Mutating a minibinder against a fungal decarboxylase domain protein

The target was a fungal oxo-4-hydroxy-4-carboxy-5-ureidoimidazoline decarboxylase domain-containing protein, represented by this sequence: MASLPPISSLPSLDTEERARVLDTLFEPCRQLHTLSVSLLREKTFSAYDELINAVGNQLRGLFESDLESDAKWLDSILSAHPRLGEKKVDSEQSRKEQAQLNQGDPNEAEKLAELNRKYEETFPGLRYVVFVNGRSRPVIMQDMQRRIERGDLRQEKLDAIQAMCDIASDRAKKLGG

The starting design was a minibinder of 63 residues: DYDFLFRFLQKMDLEEIFDFFKENAKEPHLAGILEKLKEIPGITKEQALEIIKKEFDEERRRQ

Predicted starting complex, target first:
Amino acid sequence: MASLPPISSLPSLDTEERARVLDTLFEPCRQLHTLSVSLLREKTFSAYDELINAVGNQLRGLFESDLESDAKWLDSILSAHPRLGEKKVDSEQSRKEQAQLNQGDPNEAEKLAELNRKYEETFPGLRYVVFVNGRSRPVIMQDMQRRIERGDLRQEKLDAIQAMCDIASDRAKKLGG
Amino acid sequence: DYDFLFRFLQKMDLEEIFDFFKENAKEPHLAGILEKLKEIPGITKEQALEIIKKEFDEERRRQ
């Protein structure tokens, strides 16, 4: 079972251990390790939510940057999450979070796959990221459709960053961090 | 972009720098840098960054 170390121990962890904390809270992603492993060594956090907010601020910094390389780095990090409803999911945490959504009508699974394709056509380089928070598949699919219709790439990136932080915060609570 | 990577490598300590290159060793240029860093016993962060900067600048010129 995945677990989180006490927040006070982070500065004494080695780099691989800190990278594993990032993978647990977010998703396995080399670009996130490059962005954030030194942050976890350099700052003292009193709670995992403070750490998560600090990482979120780094991501928003990449979002606000005028450098194309920062934008590409952000896109790589945002696309590390599995597609909603995907049967082959790399992380245990994502599998648990999606289990409720994957119970159900095969016709809705196909509709969800089509929405993922439409989303990614509308927002090249992004995947739909949402903190499901117990919501039903129809509610989530309605949100996906609304965001596709909105068509606002910059708002989608901001929403994705916030969703990653919300997911990480939920994971921290459930893992006792 | 090597200027981007160098900016973040400067923030890292030596262990973090080595782990970055190990994690990205599928790229031959980065693997080559890792091997050069390993060849210097007791390497300091300053020495590592100097080697990395030189290698990034050389690769940029080849492009």

The site lay mostly on target helices. Its middle comprised T34, L35, V37 and S38, bordered by R41 and by R30 and H33. Another part ran from D14 to A19, and a third included S69, D70 and W73. The binder's first helix lay against this third part and target L35, the following loop reached target T34 and R41, and the second helix met target T15, R18 and the stretch from R30 to R41.

All structures and outcomes here were computed by a structure prediction model, and none was tested experimentally. In each round, a mutated design was compared with the incumbent, the best design up to that point.

Round 1 made the mutation R7E in the binder's first helix, and the design ranked lower. R7 had formed a salt bridge with target D70, whereas the variant could not be placed on the target with confidence. Glutamate would set one negative charge against another, plausibly turning attraction into repulsion.

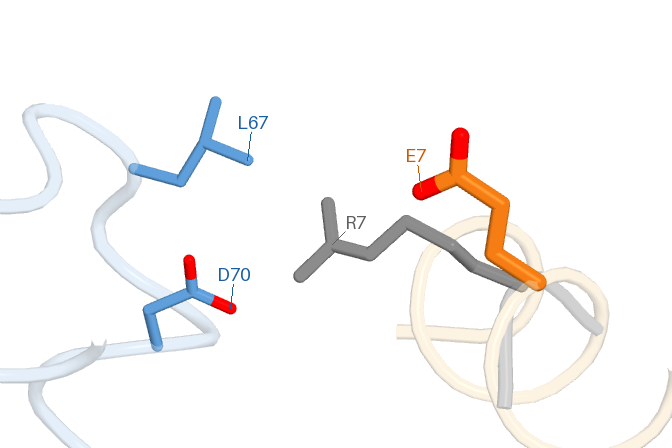
R7E overlaid on the earlier pose near target L67 and D70, with the old side chain gray, the new one orange and target residues blue. The close-ups each come from a single predicted structure, whose polar contacts are dashed; the discussion ignores those that don't recur across predictions.

In round 2, R7F ranked lower than the incumbent and likewise gave no reliable pose. Phenylalanine is uncharged, so repulsion could not account for both results at this position. The simpler inference was that the salt bridge to target D70 was worth keeping.

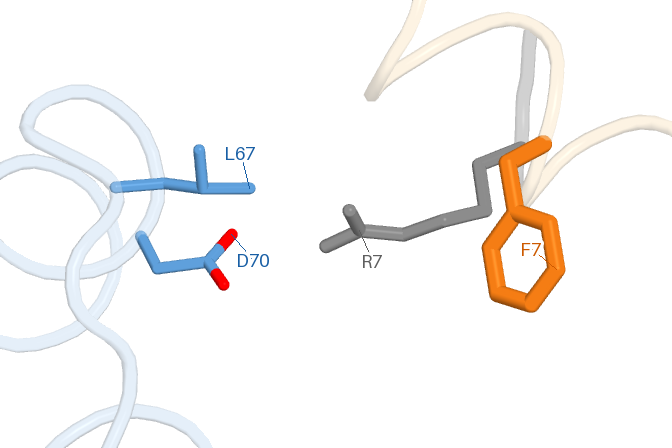
R7F overlaid on the earlier pose, beside target L67 and D70.

Round 3 tried M12N in the loop after the first helix, which lowered the ranking. M12 had rested against target T34, and with asparagine the binder's placement became uncertain. A short polar amide was probably a poor substitute for a flexible, nonpolar side chain.

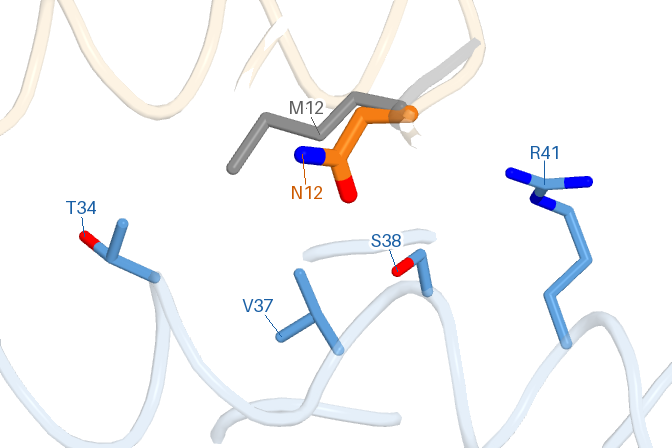
M12N superimposed on the earlier pose, with target T34, V37, S38 and R41.

E23L, in the second helix, ranked lower in round 4. E23 had lain against target R30 and H33 and made a hydrogen bond to H33. Leucine offers neither a hydrogen bonding group nor a charge to complement arginine, which may be why no dependable complex emerged.

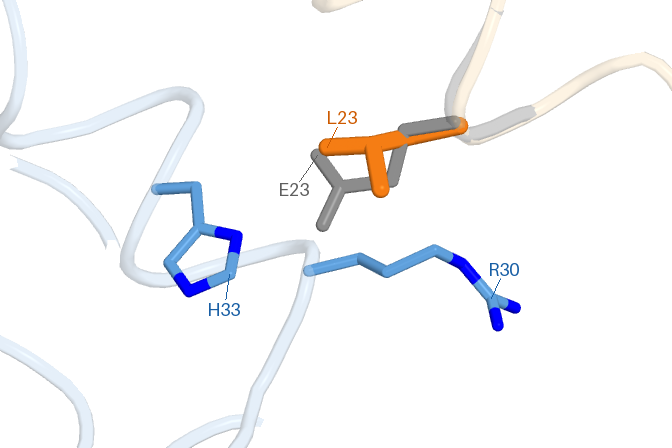
E23L laid onto the earlier pose, next to target R30 and H33.

Round 5 introduced K26D in the loop after the second helix, and the design ranked higher. K26 had no lasting contact with the target, but D26 formed a salt bridge with target R30. Binder E23 also gained a backbone hydrogen bond to that arginine. Reversing the charge apparently turned an idle position into a partner for a basic edge of the site, and K26D was carried forward.

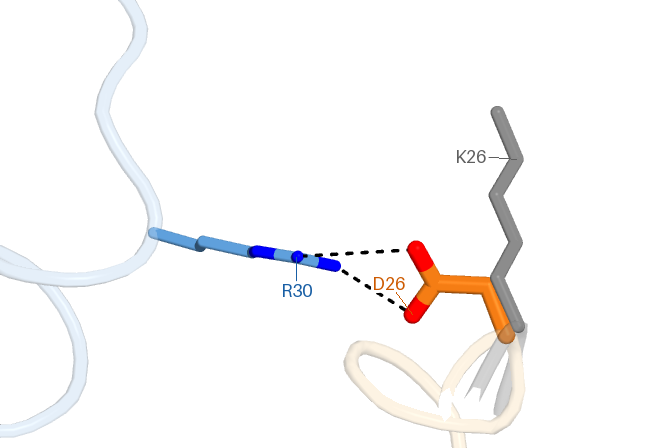
K26D shown with target R30.

In round 6, D1W at the binder's amino terminus ranked lower than the new incumbent. D1 had touched target S69, while the tryptophan lay against target W73 instead. Pairing two aromatic rings can look attractive, and the contacts alone did not explain the decline.

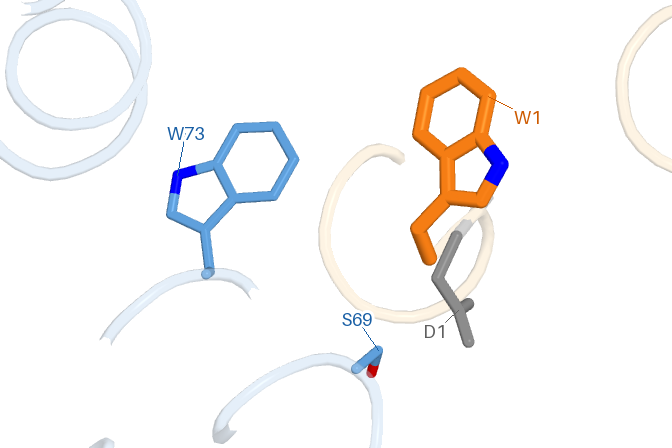
D1W with target S69 and W73.

Round 7 tested E15H in the second helix, and it ranked far lower. Binder E15 had sat uncomfortably near the negative charge of target D14, but it had also contacted target T15 and hydrogen bonded to it. With histidine, the model found no trustworthy arrangement. The interaction with T15 seemed to matter more than any relief from repulsion.

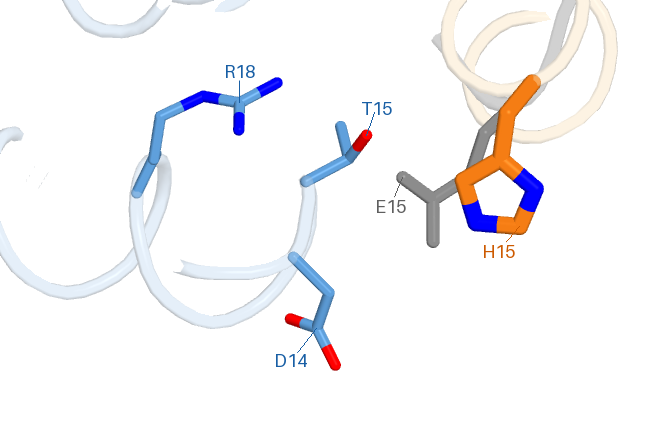
E15H near target D14, T15 and R18.

Round 8 combined K11Y and D13E, and the pair ranked far lower. Both original residues had engaged target R41, K11 through a backbone hydrogen bond and D13 through close contact and a salt bridge. The variant's position was unresolved. A bulky ring or a longer acid might have disturbed the fit around R41, but neither mutation could be blamed alone.

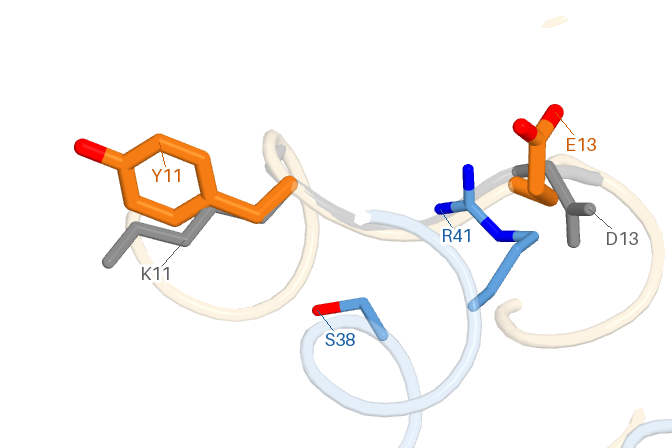
K11Y and D13E overlaid on the earlier pose, with target S38 and R41.

E23Q left the ranking about the same in round 9. Glutamine kept the backbone hydrogen bond to target R30 and the hydrogen bond to target H33. Set beside the leucine result, this suggested that position 23 needed a polar group of the right reach more than a negative charge. The incumbent retained E23.

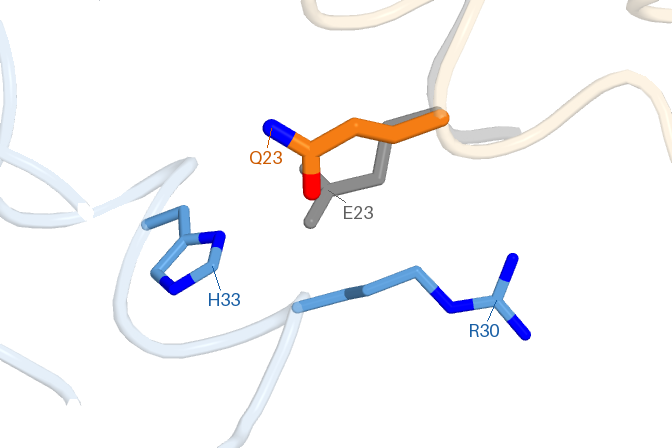
E23Q beside target R30 and H33.

With F20Q in round 10, the design ranked far lower. F20, in the second helix, had covered target T34. Glutamine still touched T34 and even added a hydrogen bond to it, but elsewhere binder D1 lost target S69, binder L5 lost target W73, and binder E15 lost its hydrogen bond to target T15. The new bond apparently did not compensate for a change in how the whole binder sat.

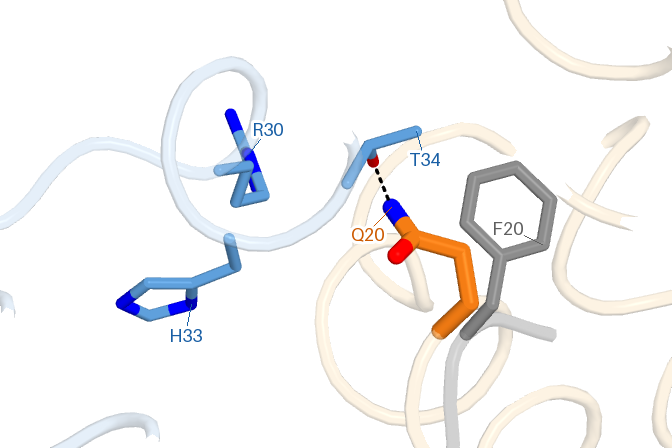
F20Q with target R30, H33 and T34.

Round 11 paired Y2F with L5Y in the first helix, and the result ranked higher. Position 2 made no consistent target contact with either residue, while position 5 lay against target W73 before and after. Tyrosine may have offered the tryptophan a broader surface than leucine did, though the two mutations were never separated. Both entered the incumbent.

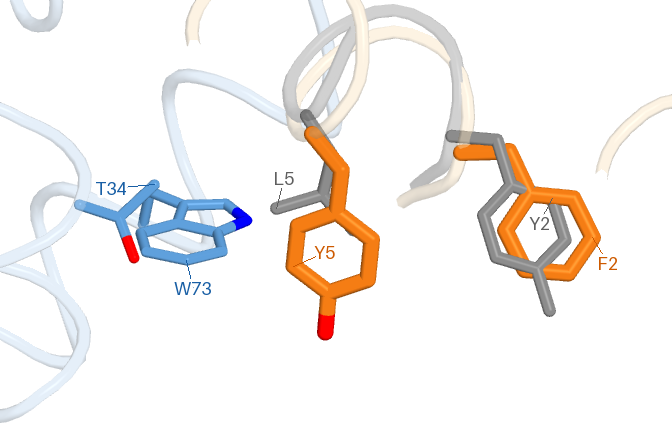
Y2F and L5Y, with target T34 and W73.

In round 12, D19F in the second helix ranked higher. Binder D19 had touched target T15 while holding its negative charge near target E16. Phenylalanine removed that conflict and spread across target T15, E16, A19 and H33. These gains presumably outweighed two lost hydrogen bonds, from binder E15 to the backbone of target T15 and from binder N24 to target R30. D19F was kept.

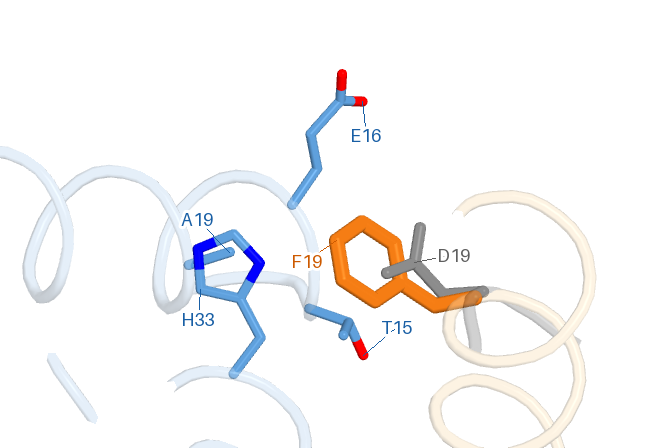
D19F among target T15, E16, A19 and H33.

Round 13 made F19L, which ranked lower. Of the target residues the ring had covered, leucine reached only T15, and binder E15 no longer nestled against that threonine. Since leucine also avoids the charge conflict, the ring's wider coverage appeared to have value of its own.

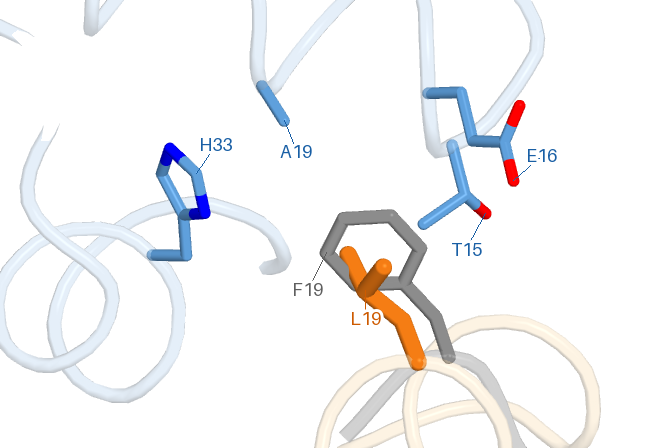
F19L with target T15, E16, A19 and H33.

F19Y, in round 14, ranked about level with the incumbent. Tyrosine still covered target T15, E16 and A19, although it missed H33. This supported the inference that an aromatic ring suited the patch, with no evident benefit from a hydroxyl. F19 stayed.

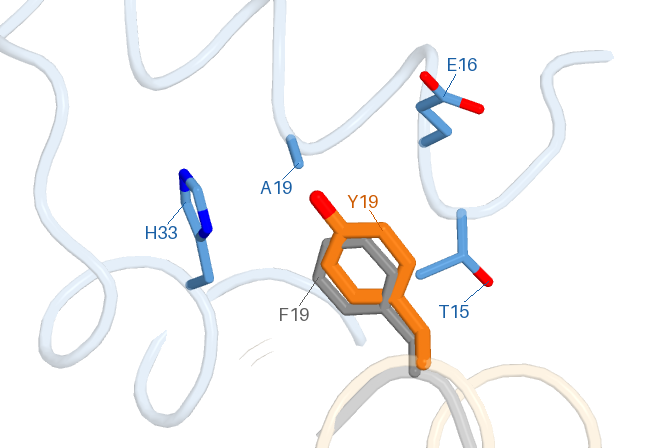
F19Y alongside target T15, E16, A19 and H33.

Round 15 tried E23Y, and the ranking fell sharply. Tyrosine preserved the backbone hydrogen bond to target R30 and still lay against R30 and H33, but the hydrogen bond to H33 disappeared. Binder E15 also lost its packing against target T15. As with leucine, bulk seemed unable to replace a well placed polar group.

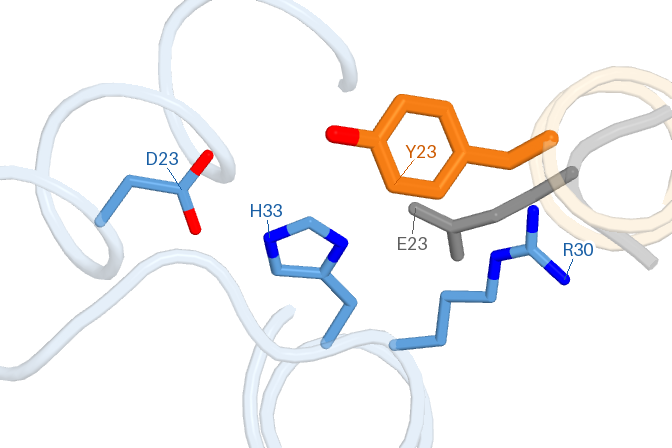
Binder E23Y with target D23, R30 and H33.

R7P and E23H together ranked far lower in round 16. Proline gave up the salt bridge to target D70, and it also tends to disrupt helices. Histidine kept the backbone hydrogen bond to target R30 but bonded to target E16 in place of H33. New contacts from binder F4 to target S69 and binder F8 to target T34 did not rescue the design. Either mutation, or both, could have caused the drop.

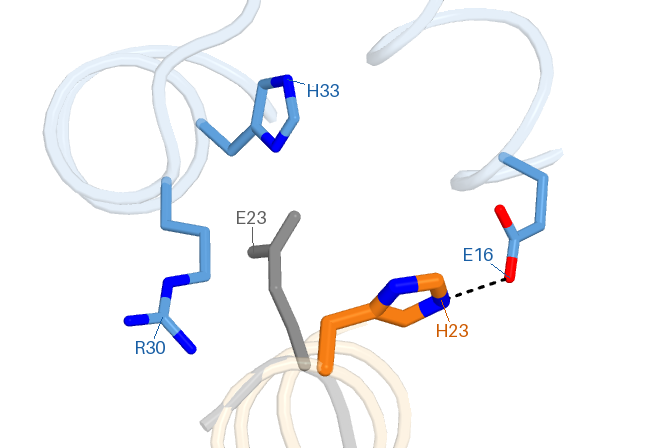
E23H near target E16, R30 and H33.

Round 17 joined D13G with F20Y, and the design ranked far lower. D13 had paired with target R41 and F20 had rested on target T34, but the variant had no convincing placement. Glycine removes the charge and loosens a loop, while tyrosine adds a hydroxyl that needs room and a partner. Their separate effects could not be judged.

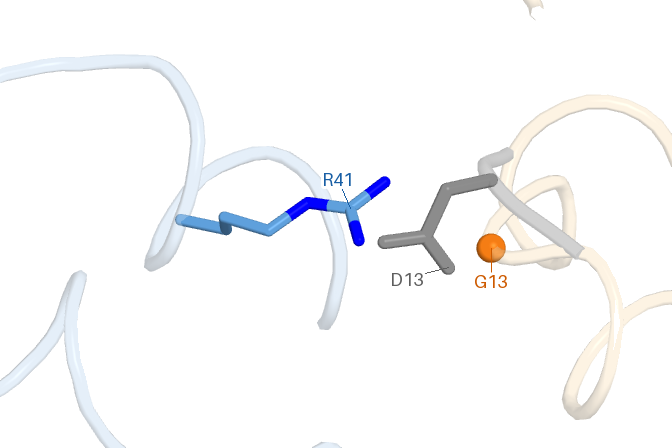
D13G shown with target R41.

In round 18, F8R with F20V left the ranking essentially unchanged. Where F8 had contacted target L35, arginine lay along target T34 and L35 and hydrogen bonded to the L35 backbone and to target S38. Valine only grazed T34, which F20 had covered. Binder Y5 also reached T34, and binder R7 gained a hydrogen bond to target S69. Gains along the first helix may have offset a loss at position 20, but neither mutation was tested alone, and neither was kept.

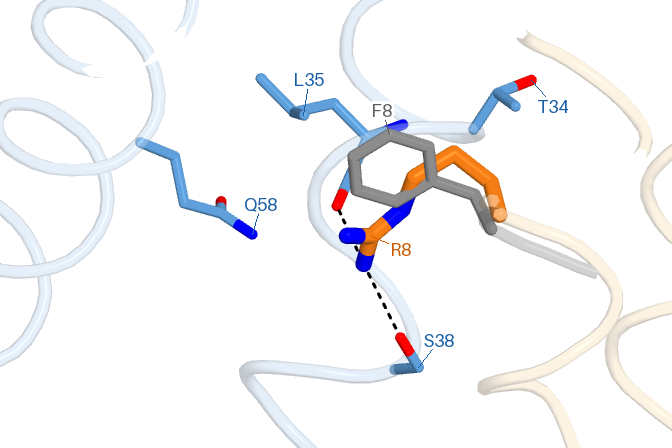
F8R with target T34, L35, S38 and Q58.

Round 19 made E16N in the binder's second helix, and it ranked lower. Binder E16 had contacted target T15, V37, S38 and R41 and formed salt bridges with target R18 and R41. The shorter, neutral asparagine touched T15 and hydrogen bonded to S38 but bridged neither arginine. Binder K11 also lost its backbone hydrogen bond to R41, and binder D13 its packing there. New contacts by binder F4, F8 and E15 seemed too little to replace this charged network.

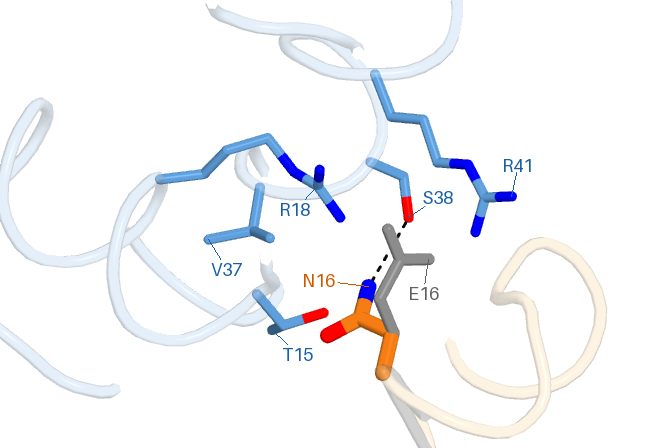
Binder E16N among target T15, R18, V37, S38 and R41.

The best design overall was the incumbent from round 12, carrying Y2F, L5Y, D19F and K26D. It ranked far higher than the starting design, and its interface was predicted with confidence. Its sequence was: DFDFYFRFLQKMDLEEIFFFFKENADEPHLAGILEKLKEIPGITKEQALEIIKKEFDEERRRQ

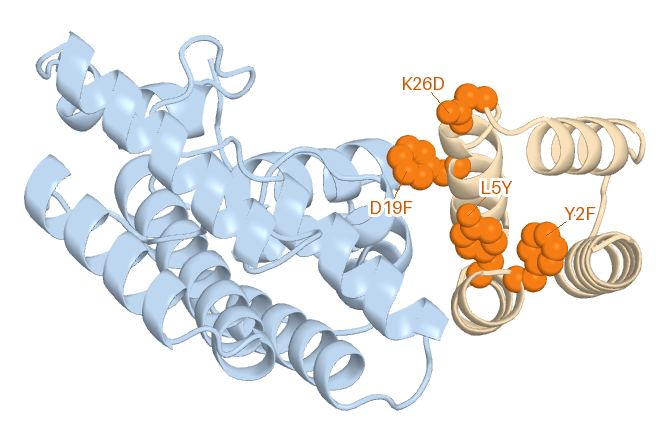
The whole final complex, with the target pale blue, the binder pale orange and side chains that differ from the start as orange spheres.

Against this target, the predictions favored a binder that matched the site's charges and covered the surfaces between them with mostly nonpolar side chains. Acids at binder positions 13, 16 and 26 served the target's arginines: D13 met R41, E16 met both R18 and R41, and D26 met R30. Arginine at binder position 7 answered target D70. Position 23 did best with glutamate or glutamine, either of which could hydrogen bond to target H33, and glutamate at position 15 suited target T15 despite the acid nearby.

For packing, the predictions favored phenylalanine or tyrosine at binder position 19, over target T15, E16 and A19. Binder F4 and Y5 lay against target W73, binder F8 against target L35, and binder M12 and F20 against target T34. Replacing F20 was tolerated only when valine came with arginine at position 8.

The predictions argued against breaking the salt bridges, putting polar amides at binder positions 12 or 20, using an acid or a smaller aliphatic side chain at 19, and trading the hydrogen bond at 23 for bulk. Several lower ranked variants gained a contact, so each new interaction had to be weighed against what the rest of the modelled interface gave up.